Engineer: The target is a putative HxlR-family transcriptional regulator: MATTSAEQRRDQAKREYDAFLDACPTRELLSRLTDKWVALVIPALAGGPQRHSELAHRIAGVSQKMLTQTLRTLERDGLVTRTVTASVPVRVDYELTPLGHELFPVMLAIKAWAESHMDRVFEARAEFDARA

The starting design is a 75-residue minibinder: SEDEEEFREAMEFAREVIRDARADPSLEVNEEDLLVALSHLGDVLEKDPENSEARRAYRALLRLFARLRRLAARQ

In silico complex, binder last:
């Protein structure tokens, strides 16, 4: 009897917790940072503004459409600014916003930790797997 | 060379953008790719102003862009 009411409350609580997890700003940031092209574009812009063609050459294997889509995503998030110069010929330039410049050292810290410590992680994993 | 590769990539992308714009002639859908394609050909033409193939593609993209802008204005 009470299972119907208790089930309804449990279902509501699960929906609220799931919504909380989906809205977590840390989770959103991590999903952005794990995007392969985002992880390459932000450092490529850290030294200053770049033309689209310069970025395409610096990032091996990226297609023009993939790079454009990645830059659009970063622009939508306020990490990159696009400038179109209506000269002849037309120019399209990208640079990090102040917020993008603040994100870059965070990315470097993650890279540094991985480079310094992943061997220890792999050793622990191997030891764990060997005990089975 | 890097300049020859840049030229070939710019021309290939220009052809792709033209095909896509012909398949879906919406300015909203195509504008970003059109601007990028124009900028890549522009970079080629800065280094090699005598490149008639790149110049023709640049002009074709400008005409396509103008056509899409006229179509969008009719709505």

How does it sit?

Analyst: Every structure and binding verdict here comes from computation, not experiment. The binder's second helix supplies most of the interface, with acidic residues meeting the target's R51, K65, R72 and R82, and its middle lying against the target's H52, V84 and V92. The first helix covers the target's Q64 and K65, while the third reaches the loop at the target's P89 and V90.

Engineer: The first trial makes F13->L and V36->N in the binder. What happens?

Analyst: F13 rests on the target's Q64 and K65, and V36 on its H52. The pair ranks worse. N36 still meets H52, but L13 loses K65. Reduced coverage or a more polar residue at 36 could be responsible.

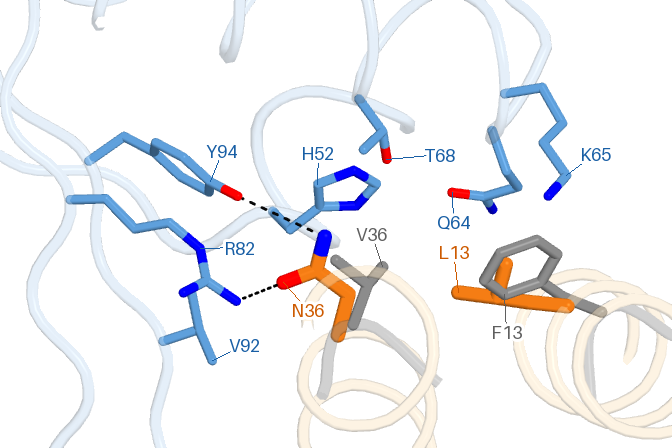
V36->N and F13->L near the target's H52, Q64 and K65, with old side chains gray, new ones orange and target residues blue. Only one of the repeated predictions is pictured each time, with dashes for its possible hydrogen bonds; the text follows the consensus of the predictions, so the two can differ.

Engineer: What about E32->K with D33->E?

Analyst: E32 touches the target's T68 and forms salt bridges with its R72 and R82, while D33 pairs with its K65. This trial ranks far worse, with no reliable placement of the binder. Lysine beside those arginines probably repels them, though the longer acid at 33 may contribute.

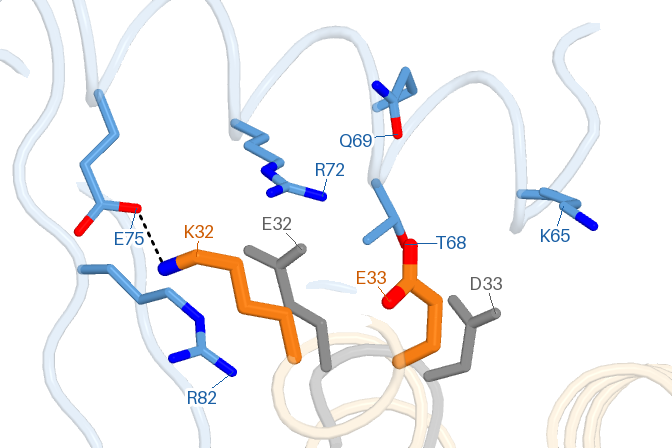
E32->K and D33->E beside the target's K65, T68, R72 and R82.

Engineer: And E6->K with E32->M?

Analyst: E6 only grazes the target's H57, and E32 holds the same arginines. The changes are predicted to diminish binding greatly, leaving the arrangement uncertain. Methionine offers arginine no good polar partner, a plausible cause, but the charge reversal at 6 cannot be excluded.

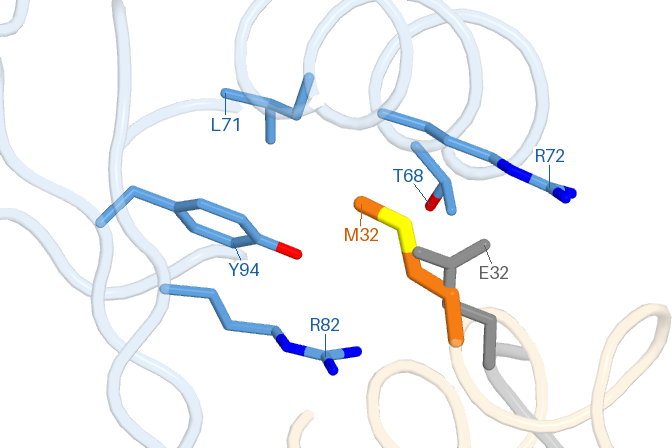
E32->M among the target's T68, R72 and R82.

Engineer: Next come E16->Y and D20->S.

Analyst: Both old residues meet the target's K65, D20 through a salt bridge. The variant ranks worse. Y16 stays against K65, but S20 makes no lasting contact, and the binder's D33 switches to the target's R72. Stripping K65 of acidic partners likely explains the loss.

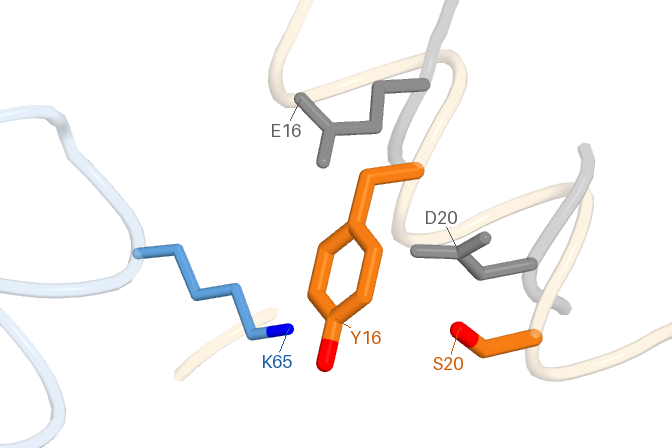
E16->Y and D20->S around the target's K65.

Engineer: How do S39->L and E46->M fare?

Analyst: S39 sits against the target's R91 and V92, and E46 pairs with its R51. This ranks far worse, and no dependable complex emerges. Leucine may be too bulky for serine's space, and methionine cannot form the salt bridge.

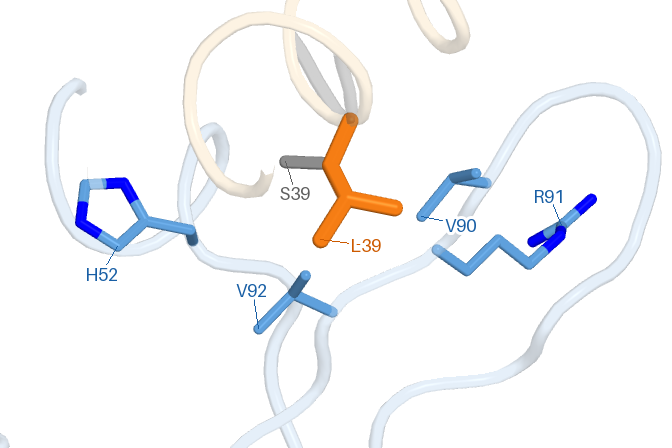
S39->L, laid onto the earlier design's pose, near the target's V90, R91 and V92.

Engineer: What do L38->M and D43->E do?

Analyst: L38 brushes the target's V90, while D43 forms a salt bridge with its R51 and a hydrogen bond with its S53. The pair is predicted to boost binding and becomes the running best. M38 remains marginal, while E43 keeps those bonds and also lies along R51. The binder's E46 loses R51, but its V29 gains the target's R72. Glutamate's reach may help, though neither change is tested alone.

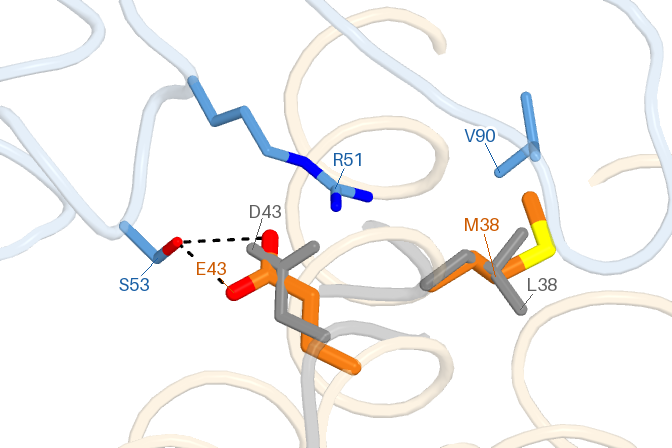
D43->E and L38->M with the target's R51, S53 and V90.

Engineer: From that design, what about V29->E and E43->D?

Analyst: V29 leans on the target's R72, and E43 holds its R51 and S53. The ranking is about level, so the running best stays. E29 hardly reaches R72, D43 keeps the polar bonds, and the binder's E46 regains R51. Either acid seems workable at 43, which cautions against crediting glutamate alone for the earlier gain.

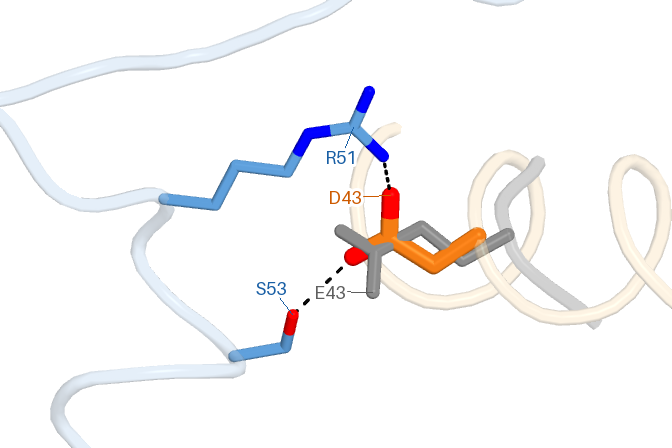
E43->D beside the target's R51 and S53.

Engineer: Then F13->Q with D33->Q?

Analyst: F13 covers the target's Q64 and K65, and D33 now bridges its K65 and R72. Together they are predicted to diminish binding. Q13 only skims Q64, while Q33 trades its salt bridges for contact with the target's T68. Losing the ring, the charge or both probably outweighs new contacts elsewhere.

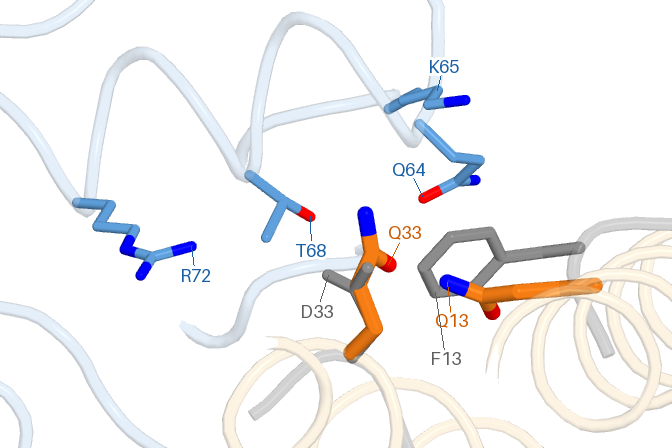
D33->Q and F13->Q near the target's Q64, K65, T68 and R72.

Engineer: What follows from L35->Q and S39->T?

Analyst: L35 rests against the target's V84, and S39 against its V90. The result ranks far worse, without a trustworthy placement. Glutamine may spoil a hydrophobic contact, or even threonine's extra methyl may crowd position 39.

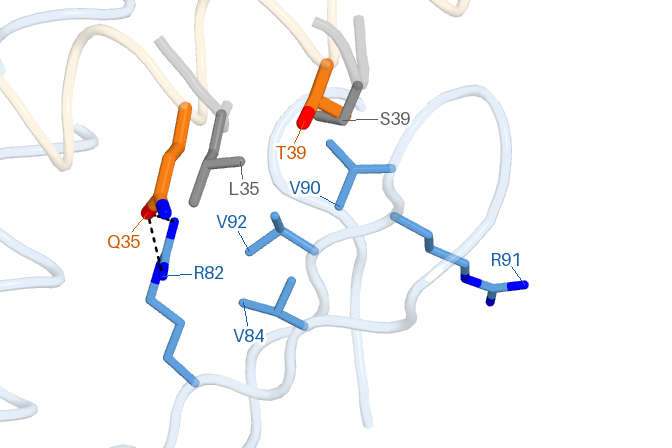
L35->Q and S39->T by the target's V84, V90 and V92.

Engineer: And V29->E with M38->I?

Analyst: V29 touches the target's R72, and M38 just reaches its V90. Predicted binding is essentially unchanged, and neither change is kept. E29 lies against R72 without a salt bridge. I38 meets V90 more fully, but the binder's Y58 loses its hydrogen bond there, so the effects may cancel.

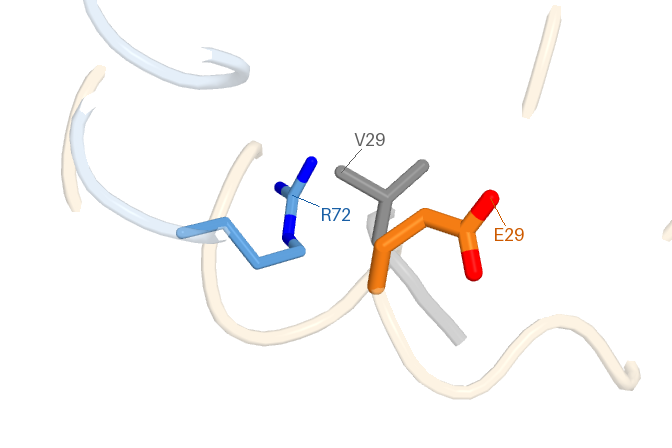
V29->E next to the target's R72.

Engineer: How about G42->I and Y58->F?

Analyst: G42 is in faint contact with the target's P89. Y58 rests on that proline and hydrogen-bonds to the backbone of the target's V90. This ranks far worse, with the binding arrangement unresolved. Phenylalanine lacks the bonding hydroxyl, and isoleucine may push the loop away.

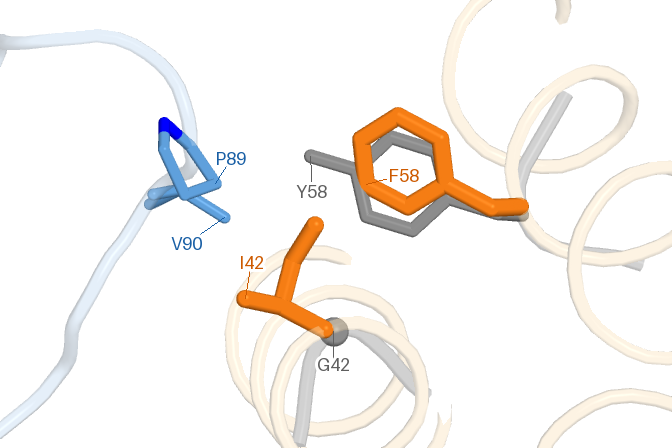
G42->I and Y58->F at the target's P89 and V90.

Engineer: Next are S39->L and H40->L.

Analyst: S39 touches the target's V90, while H40 hydrogen-bonds to its H52 and lies against its S53. The pair is predicted to diminish binding sharply and yields no credible complex. Leucine at 40 cannot supply that bond. Every larger residue tried at 39 also accompanies a large drop, suggesting tight space, though always alongside another change.

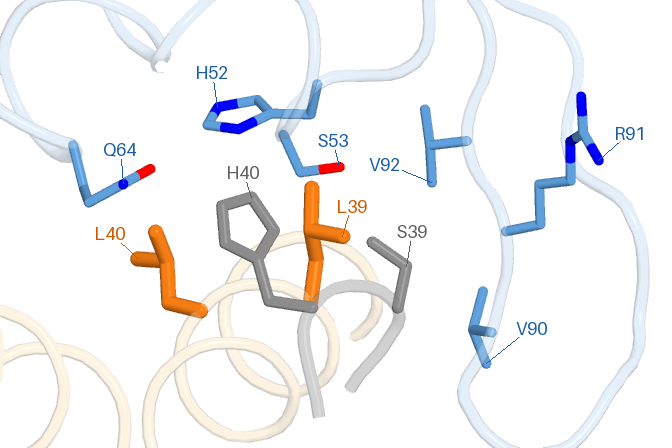
S39->L and H40->L near the target's H52, S53, V90 and V92.

Engineer: What about H40->Y with G42->M?

Analyst: H40 holds the target's H52 and S53, and G42 grazes its P89. This variant ranks worse. Y40 keeps the hydrogen bond and adds the target's Q64. M42 settles against P89, but the binder's Y58 loses both P89 and V90. Bulk at 42 may displace that tyrosine.

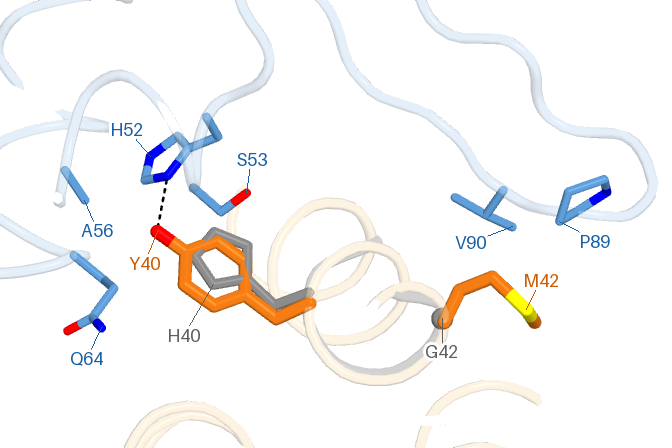
H40->Y and G42->M with the target's H52, S53, Q64 and P89.

Engineer: And E9->A with E16->L?

Analyst: E9 lightly touches the target's H57 and Q64, and E16 lies on its K65. The trial ranks worse. A9 still brushes Q64 and L16 still meets K65, so the contacts explain little. Removing negative charge near a basic surface may be the cost.

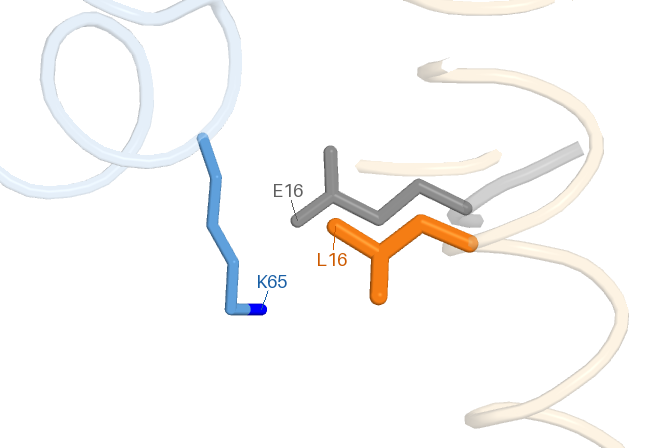
E16->L against the target's K65.

Engineer: What happens with E32->Q and H40->R?

Analyst: In the running best, E32 touches the target's T68 and R82 and sits near its like-charged E75. H40 bonds to its H52. These changes are predicted to boost binding, and both carry forward into the new running best. Q32 lies against the target's T68, R72 and R82, while R40 hydrogen-bonds to its Q64 as well as H52. Relief of repulsion from E75 and arginine's longer reach are both plausible reasons, and this trial cannot separate them.

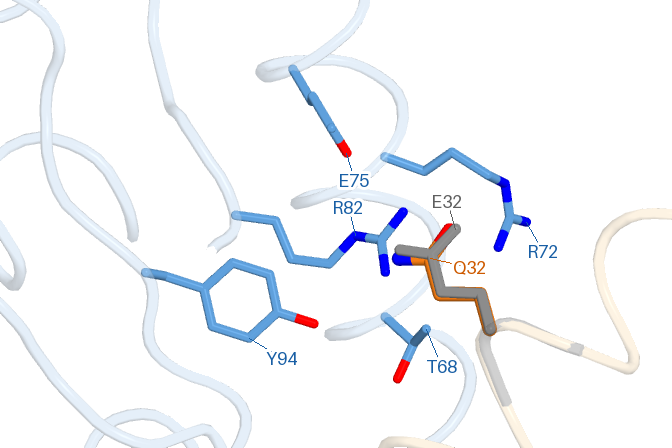
E32->Q among the target's T68, R72, E75 and R82.

Engineer: From there, F13->Y and Q32->D?

Analyst: F13 covers the target's Q64 and K65, and Q32 its T68, R72 and R82. The pair ranks about the same and is not kept. Y13 retains the ring contacts and hydrogen-bonds to T68, while D32 forms salt bridges with the arginines. Losses at the binder's E6, V29 and S39 may offset those gains.

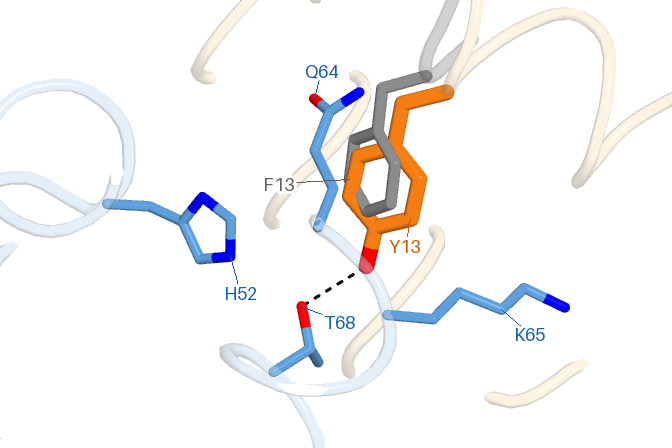
F13->Y near the target's Q64, K65 and T68.

Engineer: And D20->L with E43->F?

Analyst: D20 pairs with the target's K65, and E43 holds its R51 and S53. This ranks far worse, and the binder has no convincing placement. Hydrophobic side chains cannot replace those salt bridges, which is the likely reason.

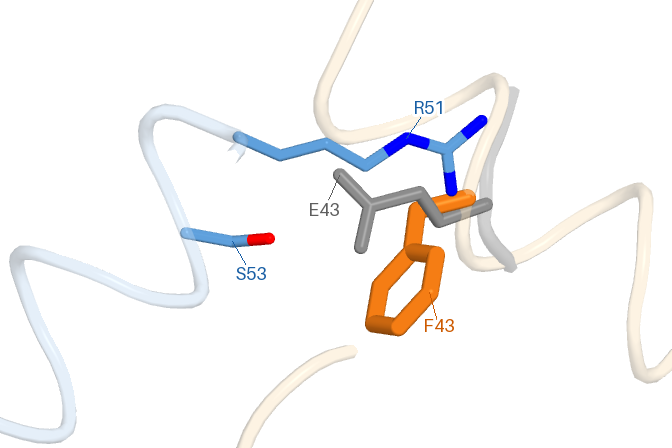
E43->F beside the target's R51 and S53.

Engineer: Which design is best overall?

Analyst: The one carrying E32->Q, L38->M, H40->R and D43->E. It ranks far better than the start, and its interface is predicted with confidence.

Its sequence is: SEDEEEFREAMEFAREVIRDARADPSLEVNEQDLLVAMSRLGEVLEKDPENSEARRAYRALLRLFARLRRLAARQ

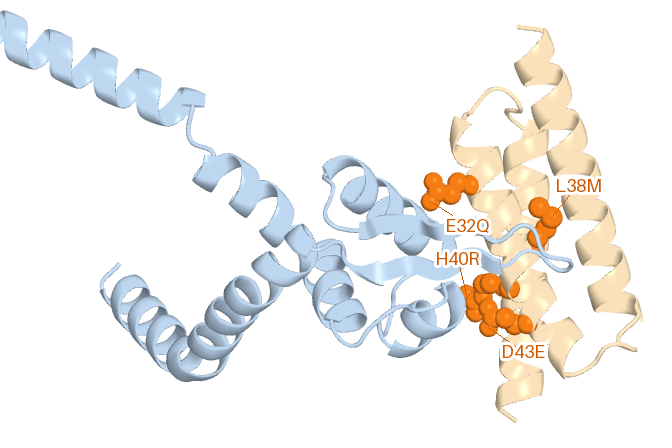
The final complex, with the target pale blue, the binder pale orange and side chains that differ from the start as orange spheres.

Engineer: So what does this target want from a binder?

Analyst: The changes came in pairs, so individual preferences are inferences. The predictions favor acids at binder positions 16, 20 and 33 around the target's K65, and either acid at 43 for its R51 and S53. Position 32 suits glutamine or an acid facing the target's R72 and R82. Position 40 suits a hydrogen-bonding side chain, with arginine reaching the target's H52 and Q64.

They also favor an aromatic ring at binder position 13 over the target's Q64 and K65, hydrophobic residues at 35 and 36 against its V84 and H52, and tyrosine at 58 for its P89 and V90. Positions 29 and 38 appear more forgiving. The predictions argue against lysine or methionine at 32, hydrophobic replacements for the acids at 20 and 43, and added bulk at the binder's S39 and G42.